The target is a DUF4890 domain-containing protein from Flavobacteriaceae.

Target sequence: MKKIVLILLVVVSFSTTTYGQSKWHEKQNNYFVEQAGKEFGLKNDQKKELKEKRMEMIMSFVNSNKALKNGELTKEQQKEKRREASKKFNSYFSQLVGKPYAEVEPFLKRMRDEIKNLK

Starting minibinder sequence: SDKEYRILLAATLKLLEAFEFEFVEPPRKVEKQMKKVVKVIKKGTTRSYAPELIKVLEELVKKVEEFFDSDDEIAKAFIFIVKKIIDALKL

Backbone model:
């Protein structure tokens, strides 16, 4: 019983600990920026801005998950926060590359799939 | 005991949820392995399922080690806890 209680305490500690930006977030973000630069011909200053704006979206997801875990948001509110962050980024990205959403959507969908396969 | 096993199942599920929240979009093969763990948990809540649960948890550790950098503090903490659950399942 003592070992089981200690495991529960450690799991709760892990669940409530605030972790910042991770190496995984950096890796996926760098991949997106490089692929976007190649596909849409972005200049270096545009790639820098894109990197920052996409990391803002990633951290919005992390923060909304944290707020859900802390009881500050309901599940529905957390889903809405994530949707809003995605919509904001997609709008920014469409403007950055100078193309309507319909023309960038295939790239965005491809990135979601490729990022989940990164090593 | 079966009671202790069920507590470890609850701890495992909570740990998997926390991991997904922290990484937002974990690698696909890690997600697939986490789903295999959940499937074993859903098969039954008696200690007779422990060997199968241990196997899929060991595979989960291997997948996380494969896809996350060895100095990733979040992944390291996750692996440490999973290994403690495995140890408790063995005795």
């Amino acid at each position: 019983m003592k070992k089981i209680v200690l495991i529960l305490l450690v799991v709760v500690s892990f669940s409530t600990t605030t972790y910042g930006q991770s190496k995984w977030h950096e890796k996926q973000n760098n991949y997106f920026v490089e692929q976007a630069g190649k596909e849409f011909g972005l200049k270096n200053d545009q790639k820098k801005e894109l990197k920052e704006k996409r990391m803002e979206m990633i951290m919005s997801f992390v923060n909304s998950n944290k707020a859900l875990k802390n009881g500050e948001l309901t599940k529905e509110q957390q889903k809405e926060k994530r949707r809003e962050a995605s919509k904001k980024f997609n709008s920014y990205f469409s403007q950055l590359v100078g193309k309507p959403y319909a023309e960038v959507e295939p790239f965005l969908k491809r990135m979601r799939d490729e990022i989940k396969n990164l090593k | 005991s079966d009671k202790e096993y069920r507590i470890l199942l609850a701890a495992t599920l909570k740990l998997l949820e926390a991991f997904e929240f922290e990484f937002v979009e974990p690698p696909r093969k890690v997600e697939k392995q986490m789903k295999k763990v959940v499937k074993v948990i859903k098969k039954g809540t008696t200690r007779s399922y422990a060997p199968e649960l241990i196997k899929v948890l060991e595979e989960l550790v291997k997948k996380v080690e494969e896809f996350f950098d060895s100095d990733d503090e979040i992944a390291k903490a996750f692996i440490f806890i999973v290994k403690k659950i495995i140890d408790a399942l063995k005795l």

All structures and binding outcomes here are computed predictions, and none has been measured.

Is p.Phe19Lys/p.Pro27Leu/p.Phe68Leu/p.Phe78Asn expected to increase the binder's affinity for the target? No; a large decrease is expected, so the starting design remains the baseline. In that design, binder Pro27 and Phe68 rest against target Trp24, while binder Phe78 and, marginally, Phe19 meet target Phe14. The variant cannot be placed reliably on the target. Disrupted packing around both aromatic rings is a plausible cause, though no single substitution can be blamed.

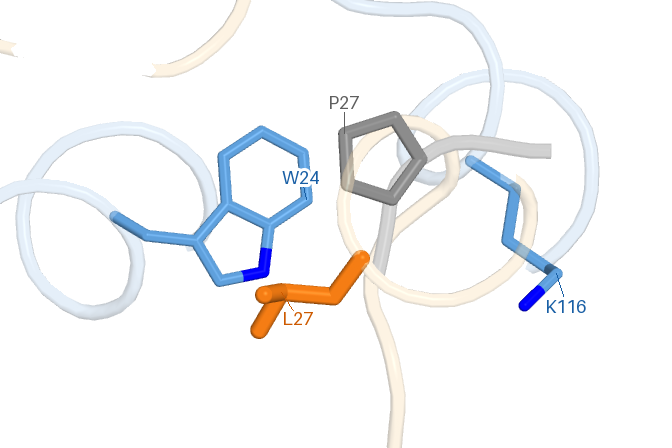
The p.Pro27Leu site with the variant laid onto the baseline's pose, showing the old side chain in gray, the new in orange, and target Trp24 and Lys116 in blue. Throughout, dashed lines are the polar contacts of just the one model drawn; some don't hold up in repeat predictions, and the text doesn't count them.

Should I prioritize p.Ile81Leu when choosing which binders to make? There is no particular reason to; predicted binding is about the same. In binder helix 4, leucine keeps isoleucine's contacts with target Val10 and Phe14 and adds Val11. Binder Phe78 and Ile85, however, lose their packing against the target, which may cancel the gain.

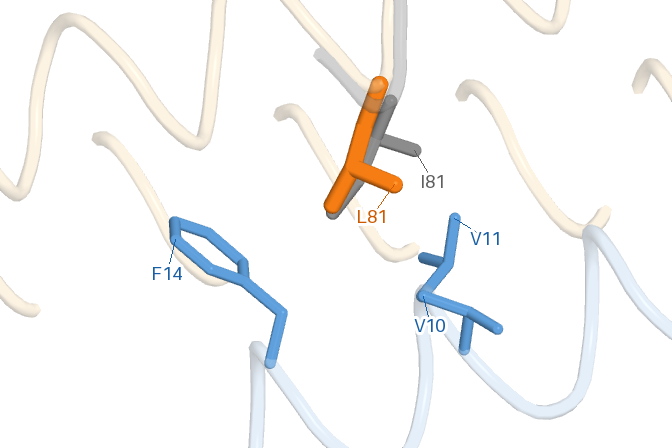
The p.Ile81Leu site with target Val10, Val11 and Phe14.

Does p.Phe21Leu/p.Glu22Asp/p.Arg28Met/p.Phe68His confer improved recognition of the target? No, predicted recognition worsens. Binder Leu21 preserves the old contacts, but the shorter Asp22 no longer reaches target Tyr19. Binder Met28 gives up a salt bridge to target Asp113 and a hydrogen bond to Asn117, and binder His68 loses hold of target Trp24. Any of these losses could contribute.

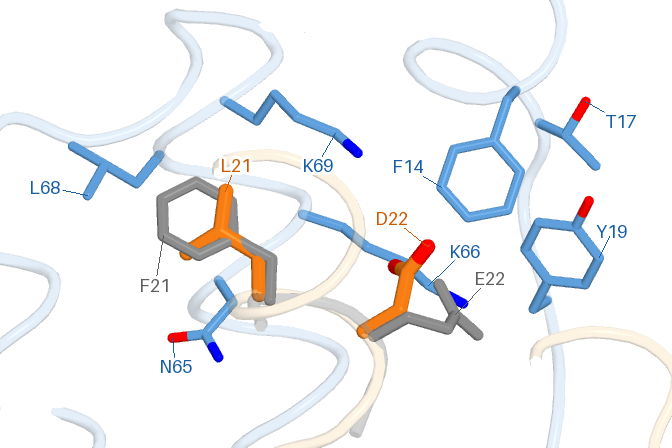
The p.Glu22Asp/p.Phe21Leu sites with target residues including Tyr19, Asn65 and Lys69.

Would you expect p.Leu15Phe to destabilise the binder–target complex? No, predicted stability stays about the same. Leu15, in binder helix 1, lies against target Phe14, whereas the bulkier phenylalanine only grazes target Val11 and Ser15. Some neighbouring packing also disappears, perhaps offset by new salt bridges from binder Glu17 and Glu22 to target Lys75 and Lys69.

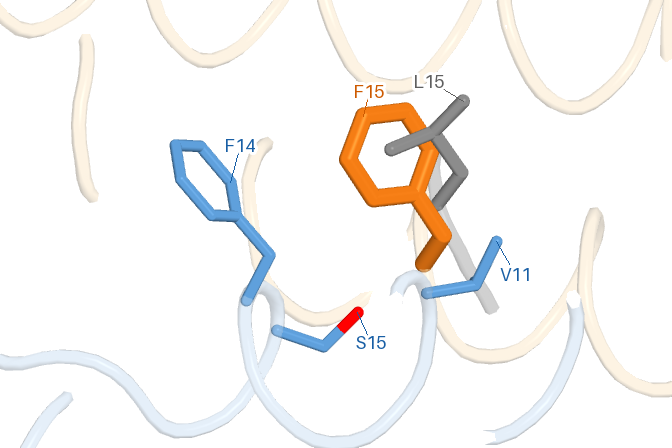
The p.Leu15Phe site with target Val11, Phe14 and Ser15.

Is p.Ala11Lys/p.Phe67Glu/p.Asp71Gln/p.Ile74Gln expected to increase affinity? No; a large decrease is expected. In the baseline, binder Ala11 sits close to target Ile7, Leu8 and Val11, and binder Ile74 covers target Phe14 and Tyr19. Binder Phe67 leans on target Lys119, and binder Asp71 pairs with target Lys23. The variant has no dependable bound arrangement, possibly because it puts polar groups at nonpolar contacts while removing a salt bridge.

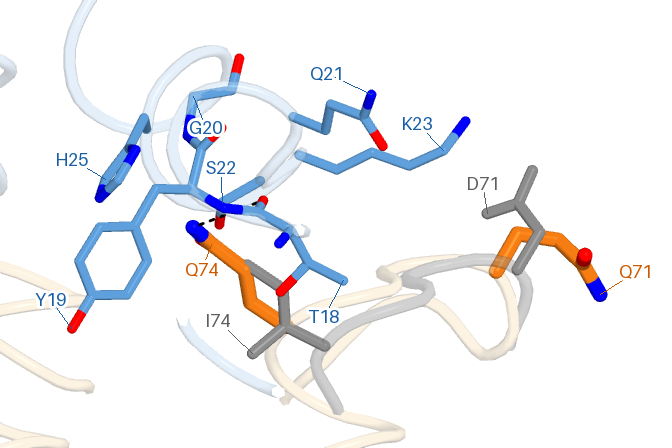
The p.Ile74Gln/p.Asp71Gln sites with target residues including Tyr19, Ser22 and Lys23.

Should I prioritize p.Ile7Trp/p.Leu15Ile/p.Pro27Glu/p.Ala88Lys? No, deprioritize it; predicted binding falls sharply. Beforehand, binder Ile7 meets target Ile4 and Leu8, binder Leu15 and Pro27 meet target Phe14 and Trp24 respectively, and binder Ala88 brushes target Ile4 and Ile7. Added bulk and charge may suit these hydrophobic sites poorly, but the variant's placement is too uncertain to show new contacts.

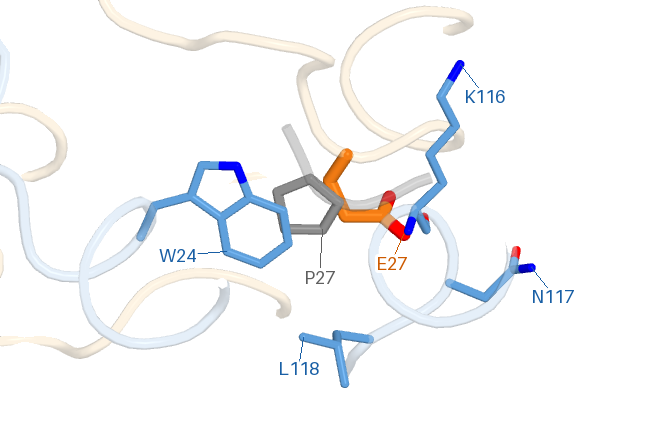
The p.Pro27Glu site with target Trp24, Lys116, Asn117 and Leu118.

Does p.Arg28Leu confer improved recognition of the target? No; predicted recognition is essentially unaffected. In binder helix 2, leucine loses arginine's salt bridge to target Asp113 and hydrogen bond to Asn117, but keeps the packing and backbone hydrogen bond with target Lys116. This suggests that arginine's charged tip contributes little, as is common where water competes for polar groups.

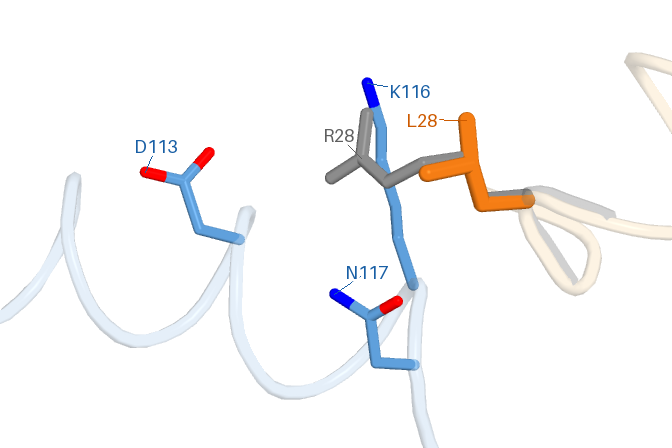
The p.Arg28Leu site with target Asp113, Lys116 and Asn117.

Would you expect p.Phe21Ala to destabilise the complex? No, the complex is predicted to be greatly stabilised, and this variant becomes the baseline. In binder helix 1, alanine retains the backbone hydrogen bond to target Asn65 and the packing against Asn65 and Lys69. Binder Val24 gains contact with target Ile58 and a backbone hydrogen bond to His25, as binder Glu22 loses its own. Binder Glu17 also reaches target Lys69. Removing the ring may let the adjoining loop settle more snugly.

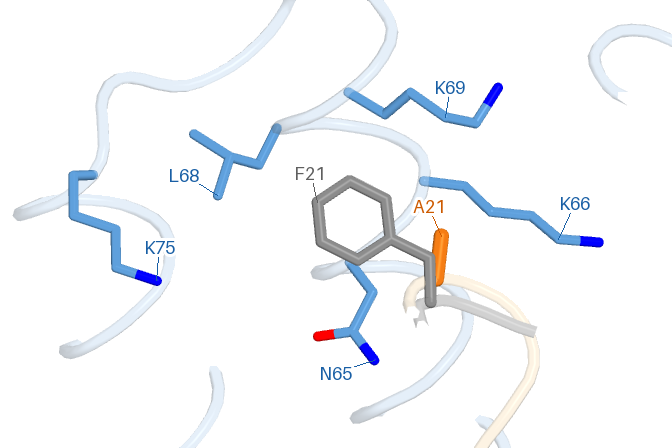
The p.Phe21Ala site with target residues including Asn65 and Lys69.

Is p.Ile7Trp/p.Ala11Tyr/p.Glu25Gln/p.Phe68Ile expected to increase affinity? No; a large decrease is expected. Binder Tyr11 gains packing against target Ile7 and Leu8, and binder Gln25 reaches target Arg112 and Ile115. However, binder Trp7 loses target Leu8, and binder Ile68 loses target Trp24. Nearby binder Asp69 and Asp72 also give up polar links to target Lys27 and Ser22, suggesting that this loop loosens.

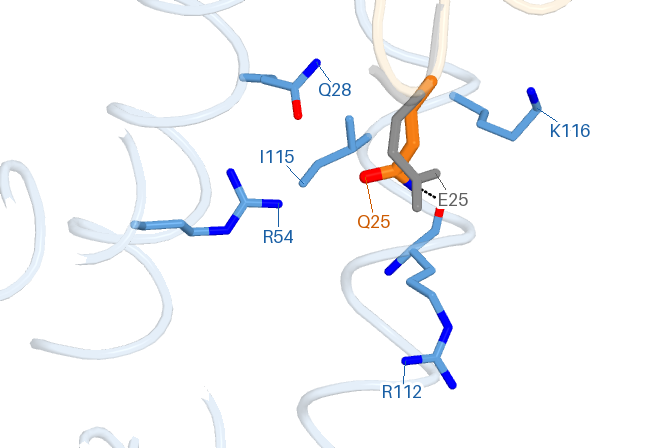
The p.Glu25Gln site with target residues including Arg112 and Ile115.

Should I prioritize p.Lys84Leu? There is no particular reason to; predicted binding hardly changes. Lysine in binder helix 4 only skims target Ile7, while leucine packs against it, a sensible nonpolar match. Binder Glu17 meanwhile loses contact with target Lys69, and the baseline is kept.

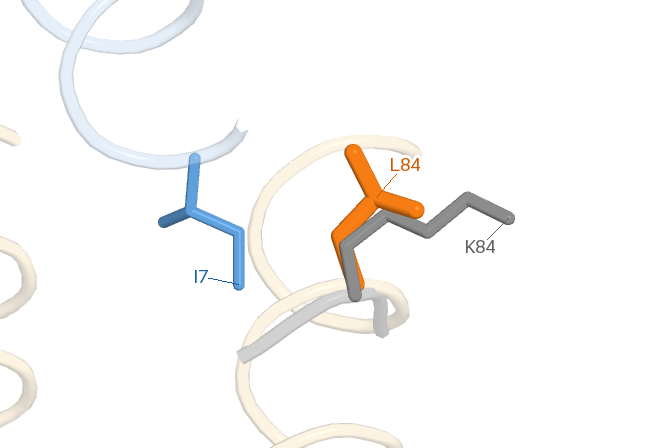
The p.Lys84Leu site with target Ile7.

Does p.Glu25Tyr confer improved recognition of the target? Yes, predicted recognition improves, and the substitution joins the baseline. This binder loop position keeps its backbone hydrogen bond to target Trp24 and now also lies against target Arg112. An aromatic ring offers a broad face to arginine's long side chain, which plausibly accounts for the gain.

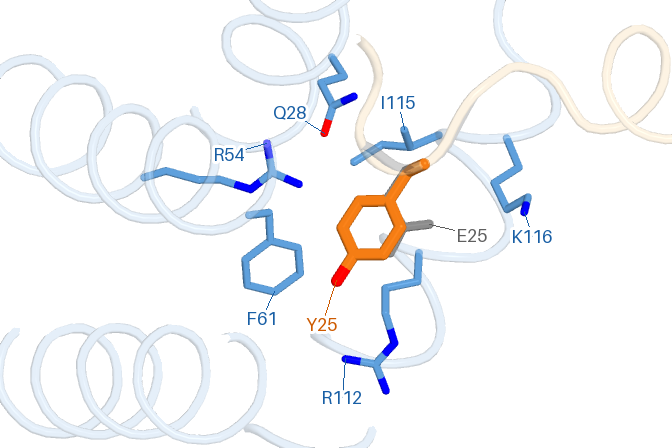
The p.Glu25Tyr site with target residues including Gln28, Phe61 and Arg112.

Would you expect p.Leu91Asp to destabilise the complex? No, modelled stability stays about the same. At the binder's C-terminus, a glancing contact with target Lys3 becomes a salt bridge. The charges match, but a pair at a chain end may be too mobile to add much.

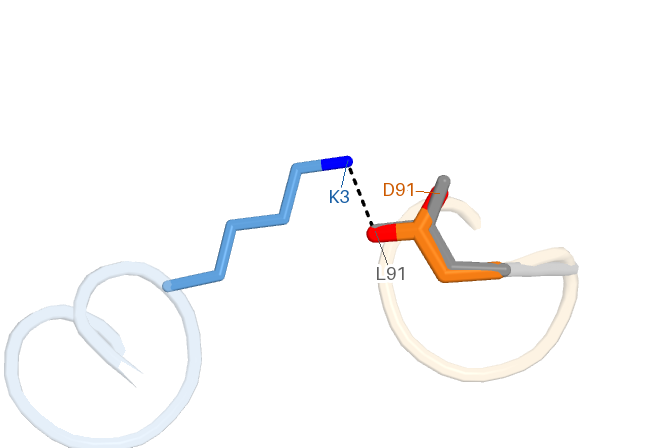
The p.Leu91Asp site with target Lys3.

Is p.Phe23Val/p.Glu66Ile/p.Glu73Asp/p.Ala88Leu expected to increase affinity? No; little change is expected. Binder Val23 keeps target Trp24 but loses Ser22, binder Ile66 touches target Lys119 without the former salt bridge, and binder Asp73 loses a faint contact with target Tyr19. Binder Leu88 packs more fully than alanine, against target Lys3, Ile4 and Ile7. Gains and losses may balance.

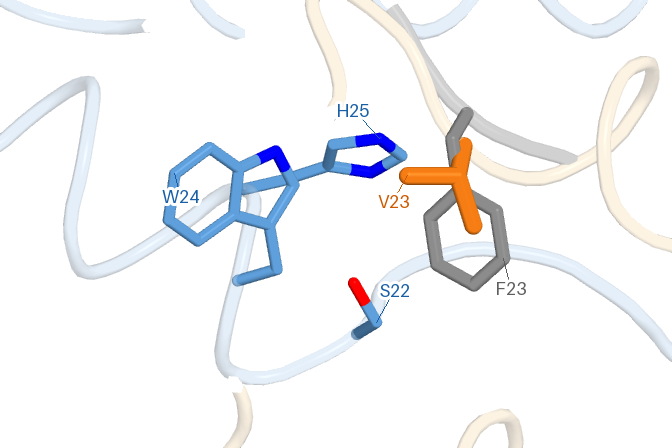
The p.Phe23Val site with target Ser22, Trp24 and His25.

Should I prioritize p.Pro26Tyr? There is no particular reason to; computed binding is about the same. Both residues at this binder loop position only brush target Trp24 and Lys116, so the ring finds no new partner. Binder Tyr25 loses its backbone hydrogen bond to target Trp24 without evident cost.

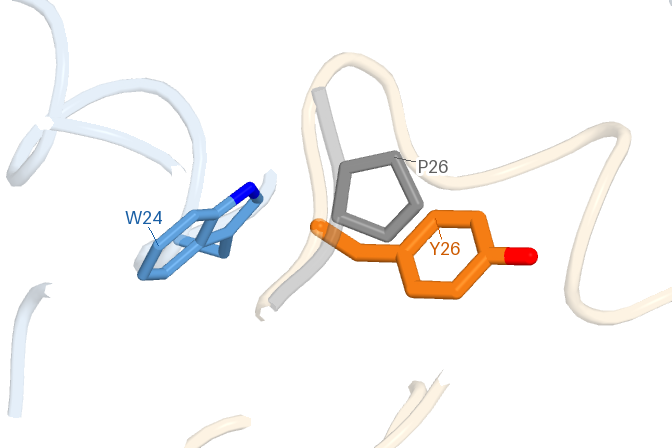
The p.Pro26Tyr site with target Trp24.

Does p.Phe67Val/p.Ala77Tyr/p.Ile85Phe/p.Ala88Asp confer improved recognition of the target? No, predicted recognition worsens greatly. In binder helix 4, Tyr77 adds a hydrogen bond to target Ser13, Phe85 adds packing against target Val11, and Asp88 pairs with target Lys3. Yet binder Val67 largely withdraws from target Leu118 and Lys119, and binder Ile7, Leu8 and Lys14 all lose some packing. The larger helix 4 residues may push the target away from helix 1, though their effect is not isolated.

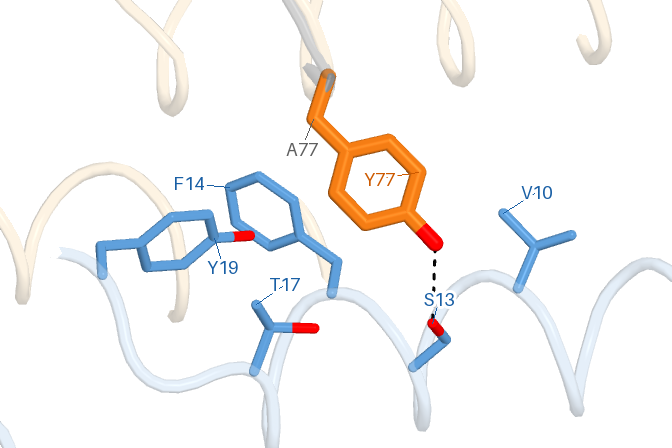
The p.Ala77Tyr site with target residues including Ser13 and Phe14.

Would you expect p.Glu73Asp alone to destabilise the complex? No, predicted stability is essentially unchanged. Glutamate in binder helix 4 scarcely reaches target Tyr19, and the shorter aspartate has no persistent target contact. There seems to be little to lose here.

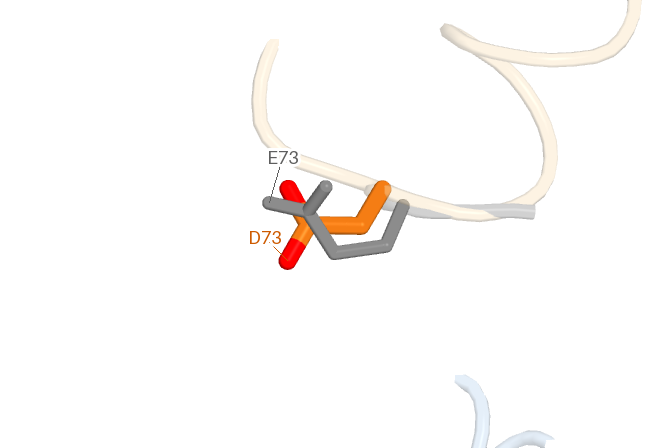
The p.Glu73Asp site, with no target residue close enough to draw.

Is p.Glu20Leu expected to increase affinity? No; no appreciable change is expected. Whether charged or nonpolar, this residue in binder helix 1 makes only marginal contact with target Asn65, suggesting that its chemistry matters little to the interface.

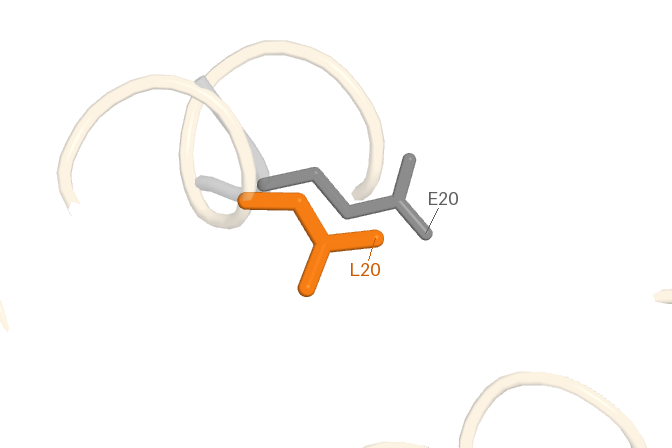
The p.Glu20Leu site, with no target residue near enough to show.

Should I prioritize p.Glu22Met/p.Phe23Ile/p.Lys84Leu/p.Leu91Asp? Yes, prioritize it; predicted binding rises, and all four substitutions enter the baseline. Binder Met22 trades a salt bridge with target Lys66 for packing against Phe14 and Tyr19, while binder Ile23 keeps target Trp24 but loses Ser22. Binder Leu84 meets target Ile7, and binder Asp91 pairs with target Lys3. Those two substitutions are neutral alone on earlier baselines, so flexible methionine against aromatic rings is an attractive explanation, but no variant isolates it.

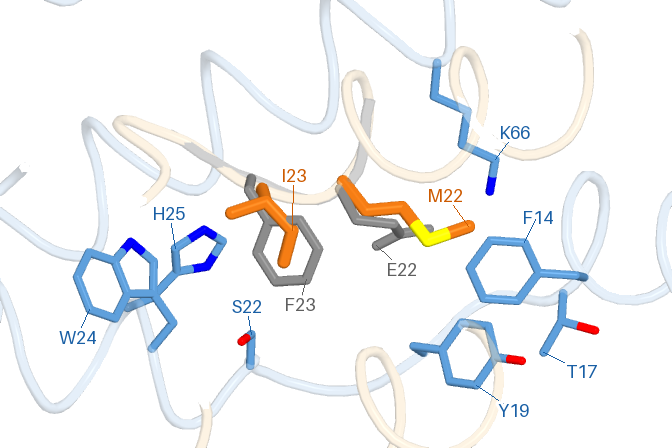
The p.Glu22Met/p.Phe23Ile sites with target residues including Phe14, Tyr19, Trp24 and Lys66.

Does p.Ala11Val/p.Lys14Leu/p.Val24Met/p.Ala88Tyr confer improved recognition of the target? No, predicted recognition worsens greatly. Binder Val11 and Tyr88 add packing along the target's N-terminal helix, and binder Leu14 keeps lysine's contact there. Binder Met24, however, loses both packing and a backbone hydrogen bond with target His25. Binder Tyr25 also leaves target Gln28 and Phe61, and binder Ile7 leaves target Leu8. Crowding in the loop or along the helices could be responsible.

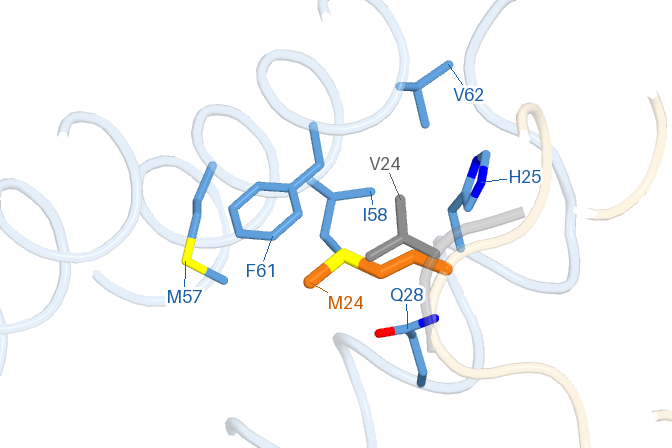
The p.Val24Met site with target residues including His25, Gln28, Ile58 and Phe61.

The best design overall carries p.Phe21Ala/p.Glu22Met/p.Phe23Ile/p.Glu25Tyr/p.Lys84Leu/p.Leu91Asp. It is predicted to bind far better than the start, with a confidently modelled interface.

Final sequence: SDKEYRILLAATLKLLEAFEAMIVYPPRKVEKQMKKVVKVIKKGTTRSYAPELIKVLEELVKKVEEFFDSDDEIAKAFIFIVKLIIDALKD

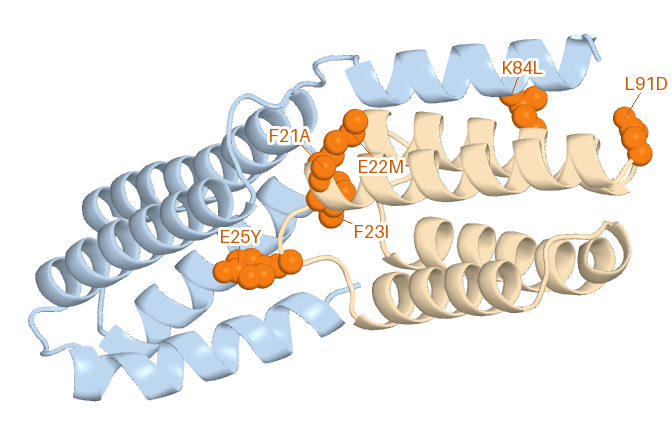
The whole final complex, with the target pale blue, the binder pale orange and side chains that differ from the start as orange spheres.

The predictions favor a binder that covers the target's hydrophobic N-terminal helix with nonpolar side chains. Binder Ile7, Leu8 and Ile85 meet its early turns, while binder Leu15, Ala18, Met22, Ile74, Ala77, Phe78 and Ile81 surround target Phe14. Target Trp24 is held by the binder's nonpolar loop residues Ile23, Pro27 and Phe68, with binder Asp69, Asp71 and Asp72 supplying polar links nearby. The clearest individual preferences in the binder are for a small residue at 21 and an aromatic one at 25, on either side of the compact Val24, which fits against target His25, Ile58 and Phe61.

The predictions disfavor variants that enlarge binder Ala11, replace Phe68, put tryptophan at 7 or make 74 or 78 polar, although each warning rests on combined substitutions. Single substitutions tried at binder positions 15, 20, 26, 28, 73, 81, 84 and 91 make little difference. An extra contact or salt bridge is often not enough, and the favored designs preserve the packing around target Phe14 and Trp24 without crowding it.